A methionine at the end of a helix, its flexible, sulfur-bearing side chain close to a tyrosine and an isoleucine, marks the binding site on this target, a DUF4242 domain-containing protein from a Chloroflexota bacterium. The binder is a nanobody. Every structure here is predicted, and every verdict on binding is computed from those structures rather than measured.

Target sequence: MPMFLDHHKIVPPPAMVEESRKAIKAGAKSPQGVKGVNGFYSSTESWCLTEAPNAKAVHDYHDAMGIKMGPGDVTEVKSIV

Starting nanobody: QVQLQESGGGLVQAGGSLRLSCAASGSLFRFLIMDWDRQAPGKQRELVATITSNGRTNYADSVKGRFTISRDNAKNTVYLQMNSLKPEDTAVYYCNAKMLLLGGTSKDYWGQGTQVTVSS

Modelled complex:
């Protein structure tokens, strides 16, 4: 299944990080078929690494949550590990 | 770590109005999608209205034009203005919050519910 890296200008609060960690470890999948692989954040931004059927599924998930992602905010990637 | 407290329910005559409130605890409110659901006796819970973190709204067909959902991020509160109430609107109304998680899923939080009774 393809992997996608998406980018947000959001610094996740600690509670969001903890709940995200639990969901990723549990293998949770969204209704659109988006499954978290990992998350990354800095002092100003965050990134999600996900498996999904296609980029549209990643965009549709964010639209359902009220977050409009631009074309450059979701990139198909391959992992070296 | 979000606690939700509903208020504003009660008894009202058909054609009347009520405003429900749901106050959220903590600092996460601006990240939350807020819903109102309802459950009438003997029926399944149904979605009534939703408001996204950026203010987009959606309504069940049965309440369009009569109910309005809104949010006040400064007060960590979501509202449901219910106008032109009908006996069919009688139900327990529940506040629900959804938090988007890194990695593409969400976490739900539920309130205890508030009773709305519409008499004919």
């Amino acid at each position: 299944m393809p992997m996608f890296l998406d980018h947000h200008k959001i610094v996740p609060p600690p509670a969001m990080v903890e709940e995200s960690r639990k969901a990723i470890k549990a293998g949770a999948k969204s209704p659109q078929g988006v499954k978290g692989v990992n998350g990354f954040y800095s002092s100003t931004e965050s990134w999600c690494l996900t498996e999904a059927p296609n980029a549209k599924a990643v965009h549709d998930y964010h639209d359902a949550m009220g977050i409009k992602m631009g074309p450059g905010d979701v990139t198909e990637v391959k992992s070296i590990v | 770590q979000v606690q939700l407290q509903e208020s504003g329910g009660g008894l009202v005559q058909a054609g009347g109005s009520l405003r429900l409130s749901c106050a959220a605890s903590g600092s996460l409110f601006r990240f939350l999608i807020m819903d109102w659901d309802r459950q009438a006796p003997g029926k399944q819970r149904e979605l009534v209205a939703t408001i996204t973190s950026n203010g987009r709204t959606n309504y069940a067909d049965s309440v369009k034009g009569r109910f309005t959902i809104s949010r006040d991020n400064a007060k960590n509160t979501v509202y449901l203005q219910m106008n032109s109430l009908k006996p069919e609107d009688t139900a327990v109304y529940y506040c629900n919050a959804k938090m988007l998680l890194l990695g593409g899923t969400s976490k739900d939080y539920w309130g205890q519910g508030t009773q709305v009774t519409v008499s004919s």

Numbering runs sequentially along each chain, with no antibody scheme. At the outset, the nanobody's CDR1 loop meets target Pro13, Met16 and that landmark methionine, Met65. CDR2 lies against target Gly66, while CDR3 reaches past target Glu19 and Ser20 to the strands bearing Gly36 and Cys48. Every swap is made in the nanobody, on the running best.

## Tyr109Asn

Tyr109, in CDR3, only grazes target Glu19. When Tyr109Asn is introduced into the starting design, predicted binding is weakened, and tyrosine stays. The variant has no reliable docked structure. So faint a contact does not explain the loss, though the ring may support the nanobody's own loop.

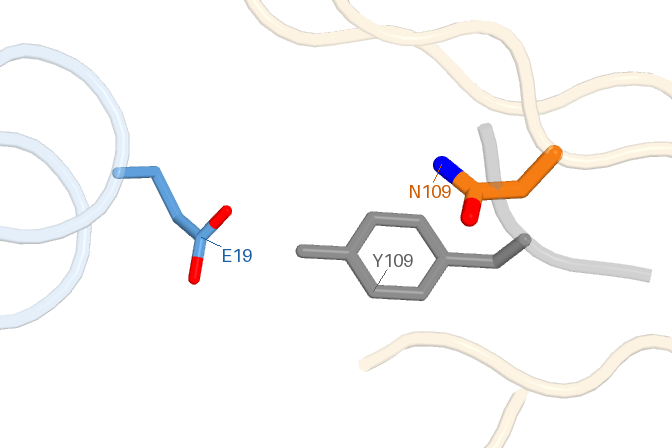
Tyr109Asn beside target Glu19, with the old side chain gray, the new one orange and target residues blue. Throughout, dashed lines are the polar contacts of just the one model drawn; some don't hold up in repeat predictions, and the text doesn't count them.

## Ile33Pro

Ile33, in CDR1, rests against target Met65. For the Ile33Pro variant, predicted affinity declines steeply, and the swap is discarded. No dependable binding mode emerges. Proline removes a backbone NH and restricts the chain, which may distort this end of the loop.

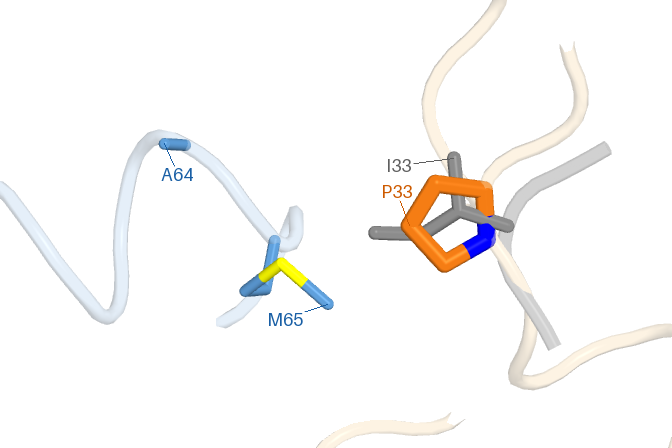
Ile33Pro with target Ala64 and Met65.

## Gly103Phe/Ser106Gln

In CDR3, Gly103 shares a backbone-to-backbone hydrogen bond with target Gly36, and Ser106 brushes target Tyr61 and Met65. The Gly103Phe/Ser106Gln variant is one to drop: it is predicted to bind far worse. Its placement is uncertain. A phenyl ring may keep the backbones apart, but the glutamine could also contribute.

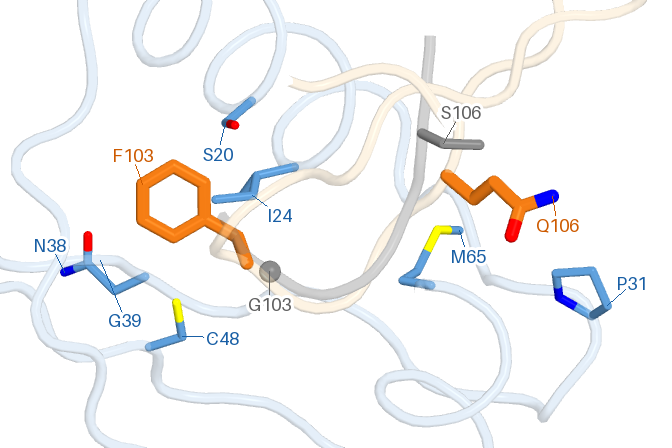
Gly103Phe/Ser106Gln among target Ser20, Ile24, Gly39, Cys48 and Met65.

## Phe31Leu/Gly103Phe

Phe31, in CDR1, covers target Ile10, Pro13 and Met16, while Gly103 bonds to target Gly36. When Phe31Leu/Gly103Phe is introduced, modelled binding is greatly weakened, and neither swap is kept. The complex cannot be modelled with confidence. Both variants carrying Phe103 fare badly, suggesting crowding, although neither isolates that swap and leucine may also cover the nonpolar patch less well.

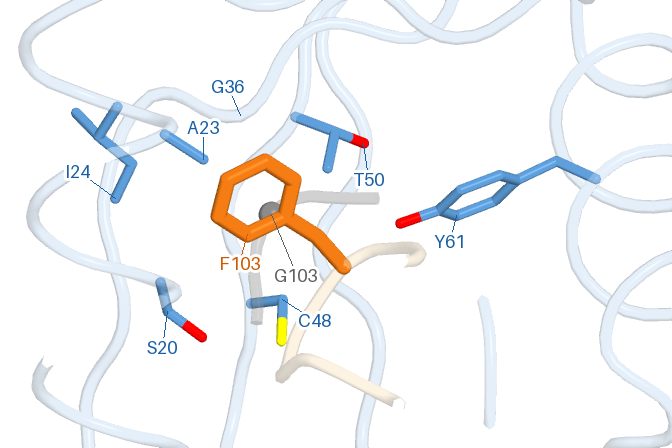
Gly103Phe near target Ser20, Ile24, Gly36, Cys48 and Tyr61.

## Thr105Tyr

Thr105, in CDR3, lies against target Ala28 and Lys29, and its backbone hydrogen-bonds to target Tyr61. For the Thr105Tyr variant, computed affinity declines, so threonine remains. The new contacts are uncertain, but tyrosine may be too large to sit beside this target loop.

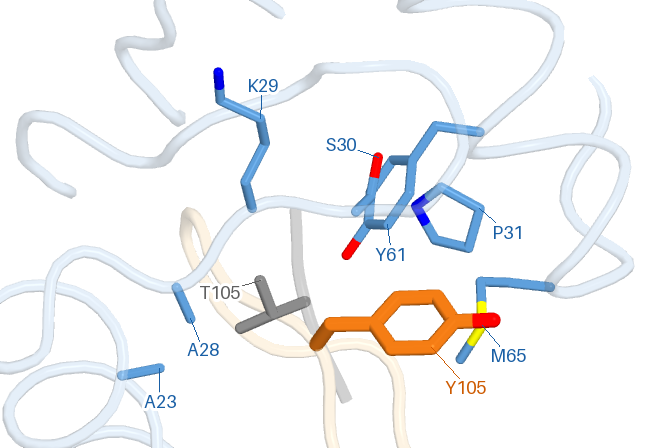
Thr105Tyr with target Ala28, Lys29, Ser30 and Tyr61.

## Phe31Tyr/Leu101Phe

Phe31 contacts target Ile10, Pro13 and Met16, and Leu101, in CDR3, leans on the target helix at Glu19 and Ser20. The Phe31Tyr/Leu101Phe variant is rejected, with far weaker binding predicted. It finds no convincing position on the target. A hydroxyl on a nonpolar patch, a rigid ring against the helix, or both could be responsible.

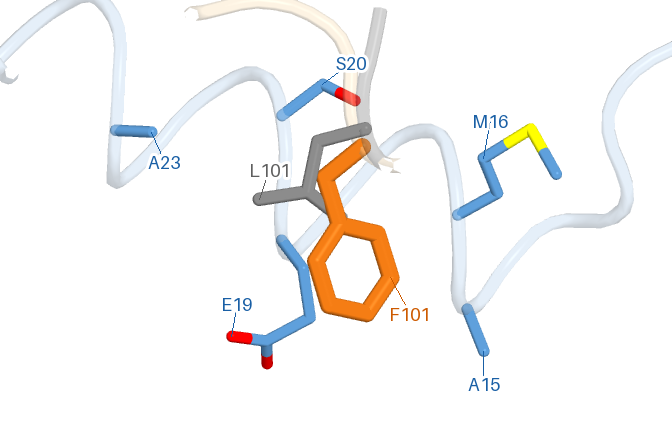
Leu101Phe beside target Met16, Glu19, Ser20 and Ala23.

## Leu32Ala/Ser53Ile

Leu32, in CDR1, has no persistent target contact, and Ser53, in CDR2, just reaches target Met65. When Leu32Ala/Ser53Ile is introduced, predicted binding is improved, and this variant becomes the running best.

Ile53 nestles against target Met65 and Ile67 and forms a backbone-to-backbone hydrogen bond with Met65. Elsewhere, nanobody Leu102 gains contact with target Met16, while nanobody Lys107 loses its salt bridge to target Glu19. Matching a hydrophobic side chain to a hydrophobic patch is a plausible reason for the gain, though the two swaps' contributions cannot be separated.

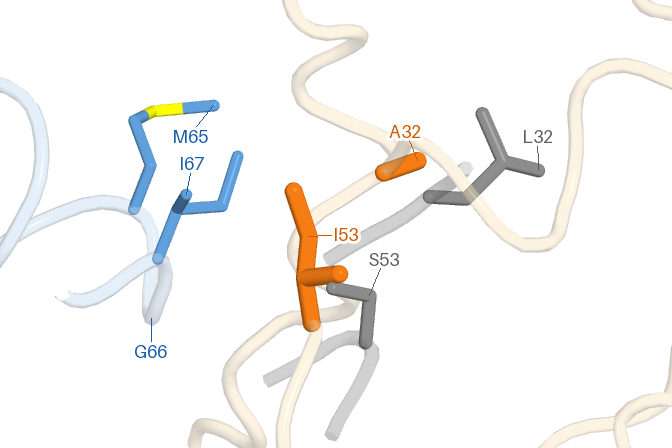
Leu32Ala/Ser53Ile with target Met65, Gly66 and Ile67.

## Leu101Pro

Leu101 still lies along target Glu19 and Ser20. For the Leu101Pro variant, predicted affinity falls sharply, and leucine is retained. No trustworthy complex results. Proline probably gives up some helix contact and constrains CDR3 just where its backbone approaches the target.

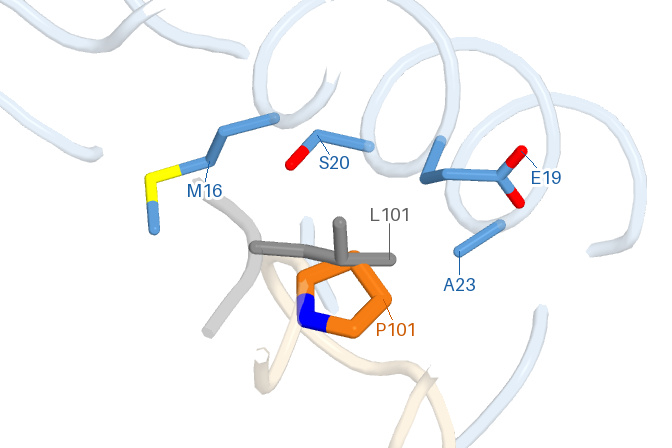
Leu101Pro near target Met16, Glu19, Ser20 and Ala23.

## Ile53Asn

Ile53 touches target Met65 and Ile67 and bonds to the Met65 backbone. The Ile53Asn variant is discarded, as it is expected to bind far worse. Its binding geometry is unresolved. Asparagine is similar in size to isoleucine but polar, which suggests that this patch rewards nonpolar surface.

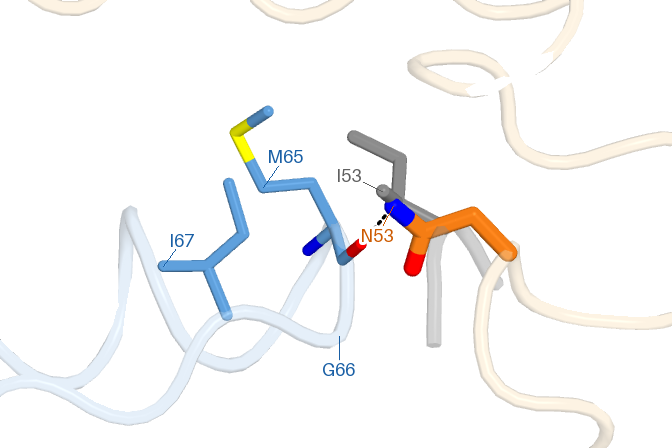
Ile53Asn beside target Met65, Gly66 and Ile67.

## Leu100Lys

Leu100, in CDR3, sits among target Tyr61, Met65 and Ile67. When Leu100Lys is introduced into the running best, computed binding is improved, and the swap is carried forward.

Lysine keeps those partners and also reaches target His8. Nanobody Thr52 gains contact with target Met65, and nanobody Thr105 with target Ser30. Lysine's methylene chain can stand in for a hydrophobic side chain, and its extra reach is a likely advantage here. No salt bridge appears, so the role of its charge is unclear.

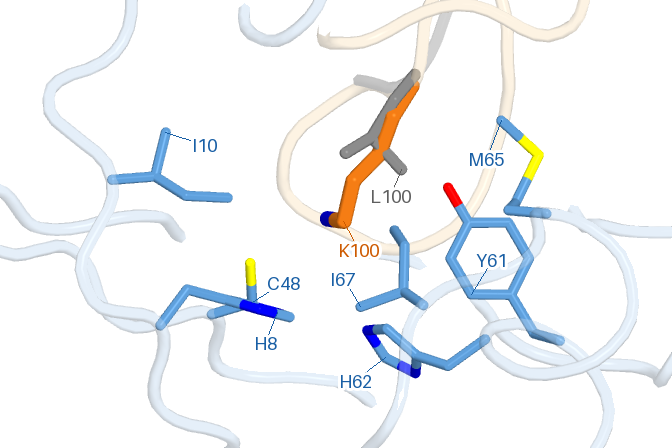
Leu100Lys among target His8, Tyr61, Met65 and Ile67.

## Arg56Gly

Arg56, in CDR2, forms a salt bridge with target Asp63 and a hydrogen bond to its backbone. For the Arg56Gly variant, modelled affinity declines, and arginine stays. Glycine makes no lasting contact, and nanobody Thr52 parts from target Met65, although nanobody Leu28 picks up target Ala15. The arginine probably fastens this edge of the interface.

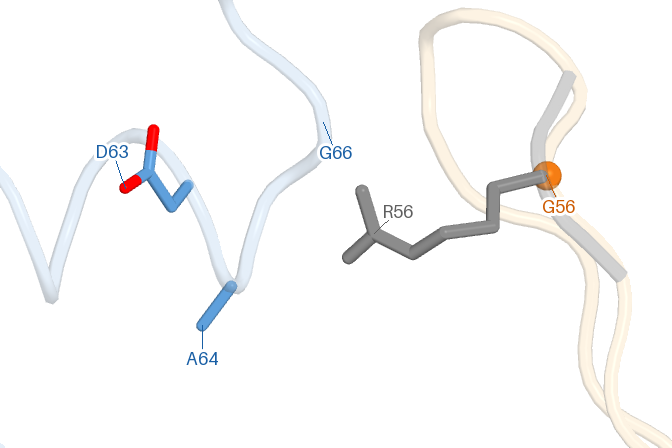
Arg56Gly with target Asp63, Ala64 and Gly66.

## Leu101Tyr

Leu101 presents an aliphatic side chain to target Glu19 and Ser20. The Leu101Tyr variant is dropped, with much poorer binding predicted. It cannot be placed reliably. Together with the proline variant and the double swap containing phenylalanine, this suggests that the helix surface suits leucine's size and shape.

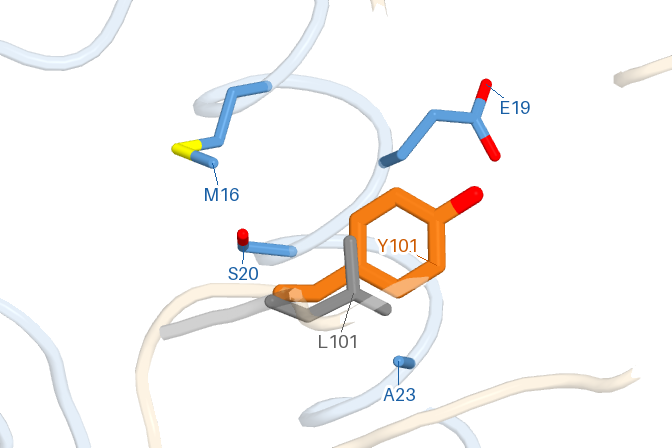
Leu101Tyr beside target Met16, Glu19, Ser20 and Ala23.

## Ile33Val

Ile33 provides CDR1's contact with target Met65. When Ile33Val is introduced, predicted binding is improved, giving a new running best. Valine touches the same methionine, so the contacts do not explain the gain. Unlike proline, it preserves the backbone NH and β-branching, and its smaller size may ease the fit.

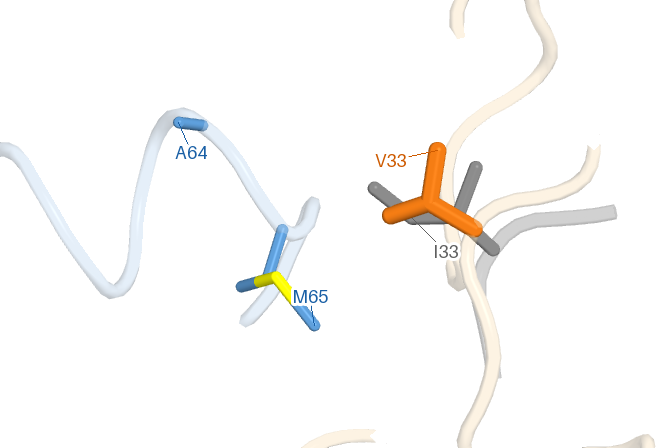
Ile33Val with target Ala64 and Met65.

## Leu28Ile

Leu28, in CDR1, rests on target Pro13. For the Leu28Ile variant, computed affinity improves, and the swap joins the running best.

Isoleucine itself only skims target Pro13 and Ala15. In CDR3, however, Met99 gains contact with target Ala15 and Lys107 recovers its salt bridge to target Glu19, while Leu102 loses target Pro12. The benefit may be indirect, arising from a small shift in how the nanobody sits.

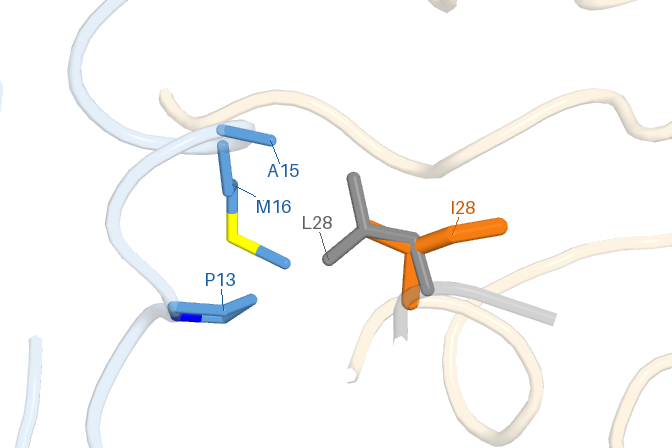
Leu28Ile near target Pro13, Ala15 and Met16.

## Tyr109Leu

Tyr109 now lightly brushes target Ala15 and Glu19. The Tyr109Leu variant is set aside: it is predicted to bind worse. Leucine has no regular partner on the target, and nanobody Met99 loses target Ala15. Since neither a polar nor an aliphatic replacement serves as well, the ring may help position neighboring CDR3 residues.

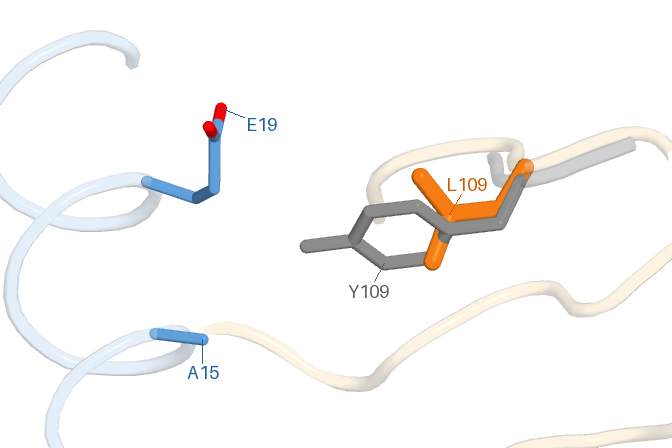
Tyr109Leu with target Ala15 and Glu19.

## Ile53Tyr/Gly104Ala

Ile53 engages target Met65 and Ile67, and Gly104, in CDR3, makes glancing contact with target Ser30, Val34 and Tyr61. When Ile53Tyr/Gly104Ala is introduced, predicted binding is severely weakened, and both swaps are left behind. No well-defined complex emerges. Tyrosine may overfill the patch, or alanine may strain a turn that needs glycine.

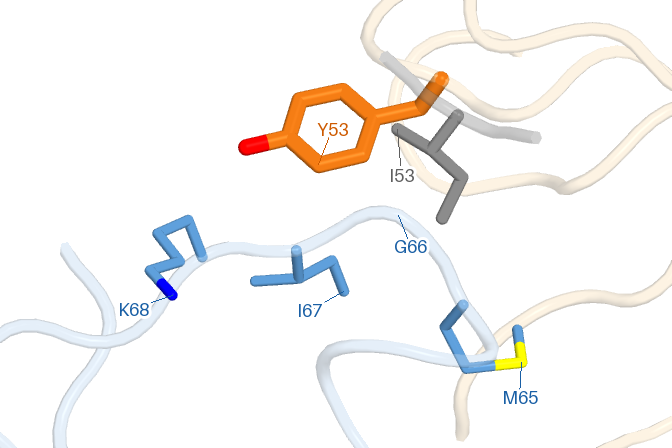
Ile53Tyr beside target Met65, Gly66, Ile67 and Lys68.

## Ser27Thr

Ser27, in CDR1, has only marginal contact with target Pro13. For the Ser27Thr variant, predicted affinity holds about steady, and the running best is unchanged. Threonine touches Pro13 just as lightly, while nanobody Leu102 regains target Pro12. An extra methyl group at the rim seems to matter little.

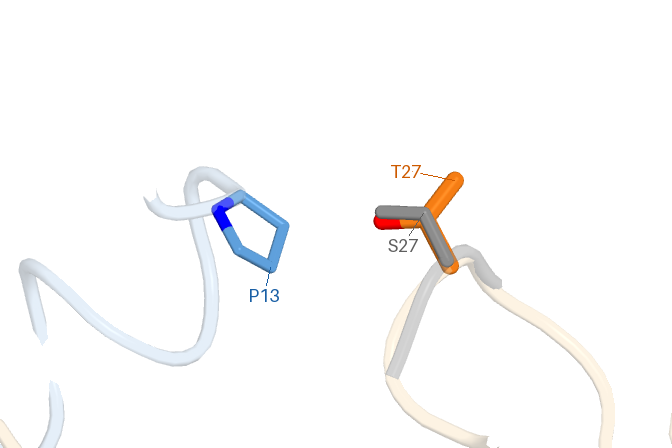
Ser27Thr next to target Pro13.

## Leu102Arg

Leu102, in CDR3, fits between the target's helix (Met16, Ser20) and strands (Gly39, Cys48), with a backbone hydrogen bond to Ser20. The Leu102Arg variant is one to drop: its modelled binding is far worse.

Arginine keeps these interactions except the one with Gly39, and adds a hydrogen bond to target Ser46. Nanobody Lys100 trades target His8 for His62 and Met65, the nanobody's Leu101 backbone bonds to target Tyr61, and nanobody Thr105 loses target Ser30. Burying a charge in a largely nonpolar pocket probably costs more than the new bonds repay.

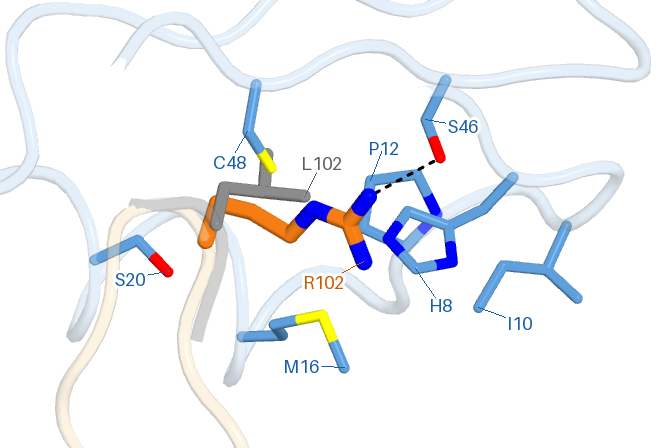
Leu102Arg among target His8, Met16, Ser20, Ser46 and Cys48.

## The resulting design

The overall best carries Leu28Ile/Leu32Ala/Ile33Val/Ser53Ile/Leu100Lys. It is predicted to bind far better than the starting nanobody, and its interface is modelled with confidence.

Final sequence: QVQLQESGGGLVQAGGSLRLSCAASGSIFRFAVMDWDRQAPGKQRELVATITINGRTNYADSVKGRFTISRDNAKNTVYLQMNSLKPEDTAVYYCNAKMKLLGGTSKDYWGQGTQVTVSS

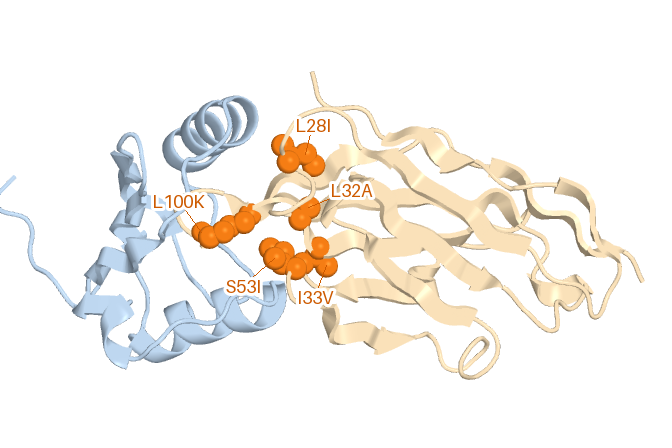
The final complex, with the target pale blue, the nanobody pale orange and the side chains that differ from the start as orange spheres.

## What the target wants

The predictions favor compact aliphatic side chains around target Met65 and Ile67: valine at nanobody position 33 and isoleucine at 53, flanked by Arg56 pairing with target Asp63. At nanobody position 100 they favor lysine, long enough to touch both target Ile67 and His8.

Toward the other helix, the favored nanobody keeps Leu101 against target Glu19 and Ser20, and Leu102 in the pocket by target Cys48. Its Gly103 and Thr105 offer backbone hydrogen bonds to target Gly36 and Tyr61, respectively. Its Phe31 covers target Ile10, Pro13 and Met16, and its Met99 and Lys107 meet target Glu19. At the rim, nanobody Ile28 and Tyr109 are preferred despite little direct contact.

The predictions argue against proline at nanobody positions 33 and 101, tyrosine at 101 and 105, asparagine at 53, arginine at 102 and loss of the side chain at 56. Added bulk at 53, 103 or 104 and changes to Phe31 are also suspect, though that evidence comes only from paired swaps.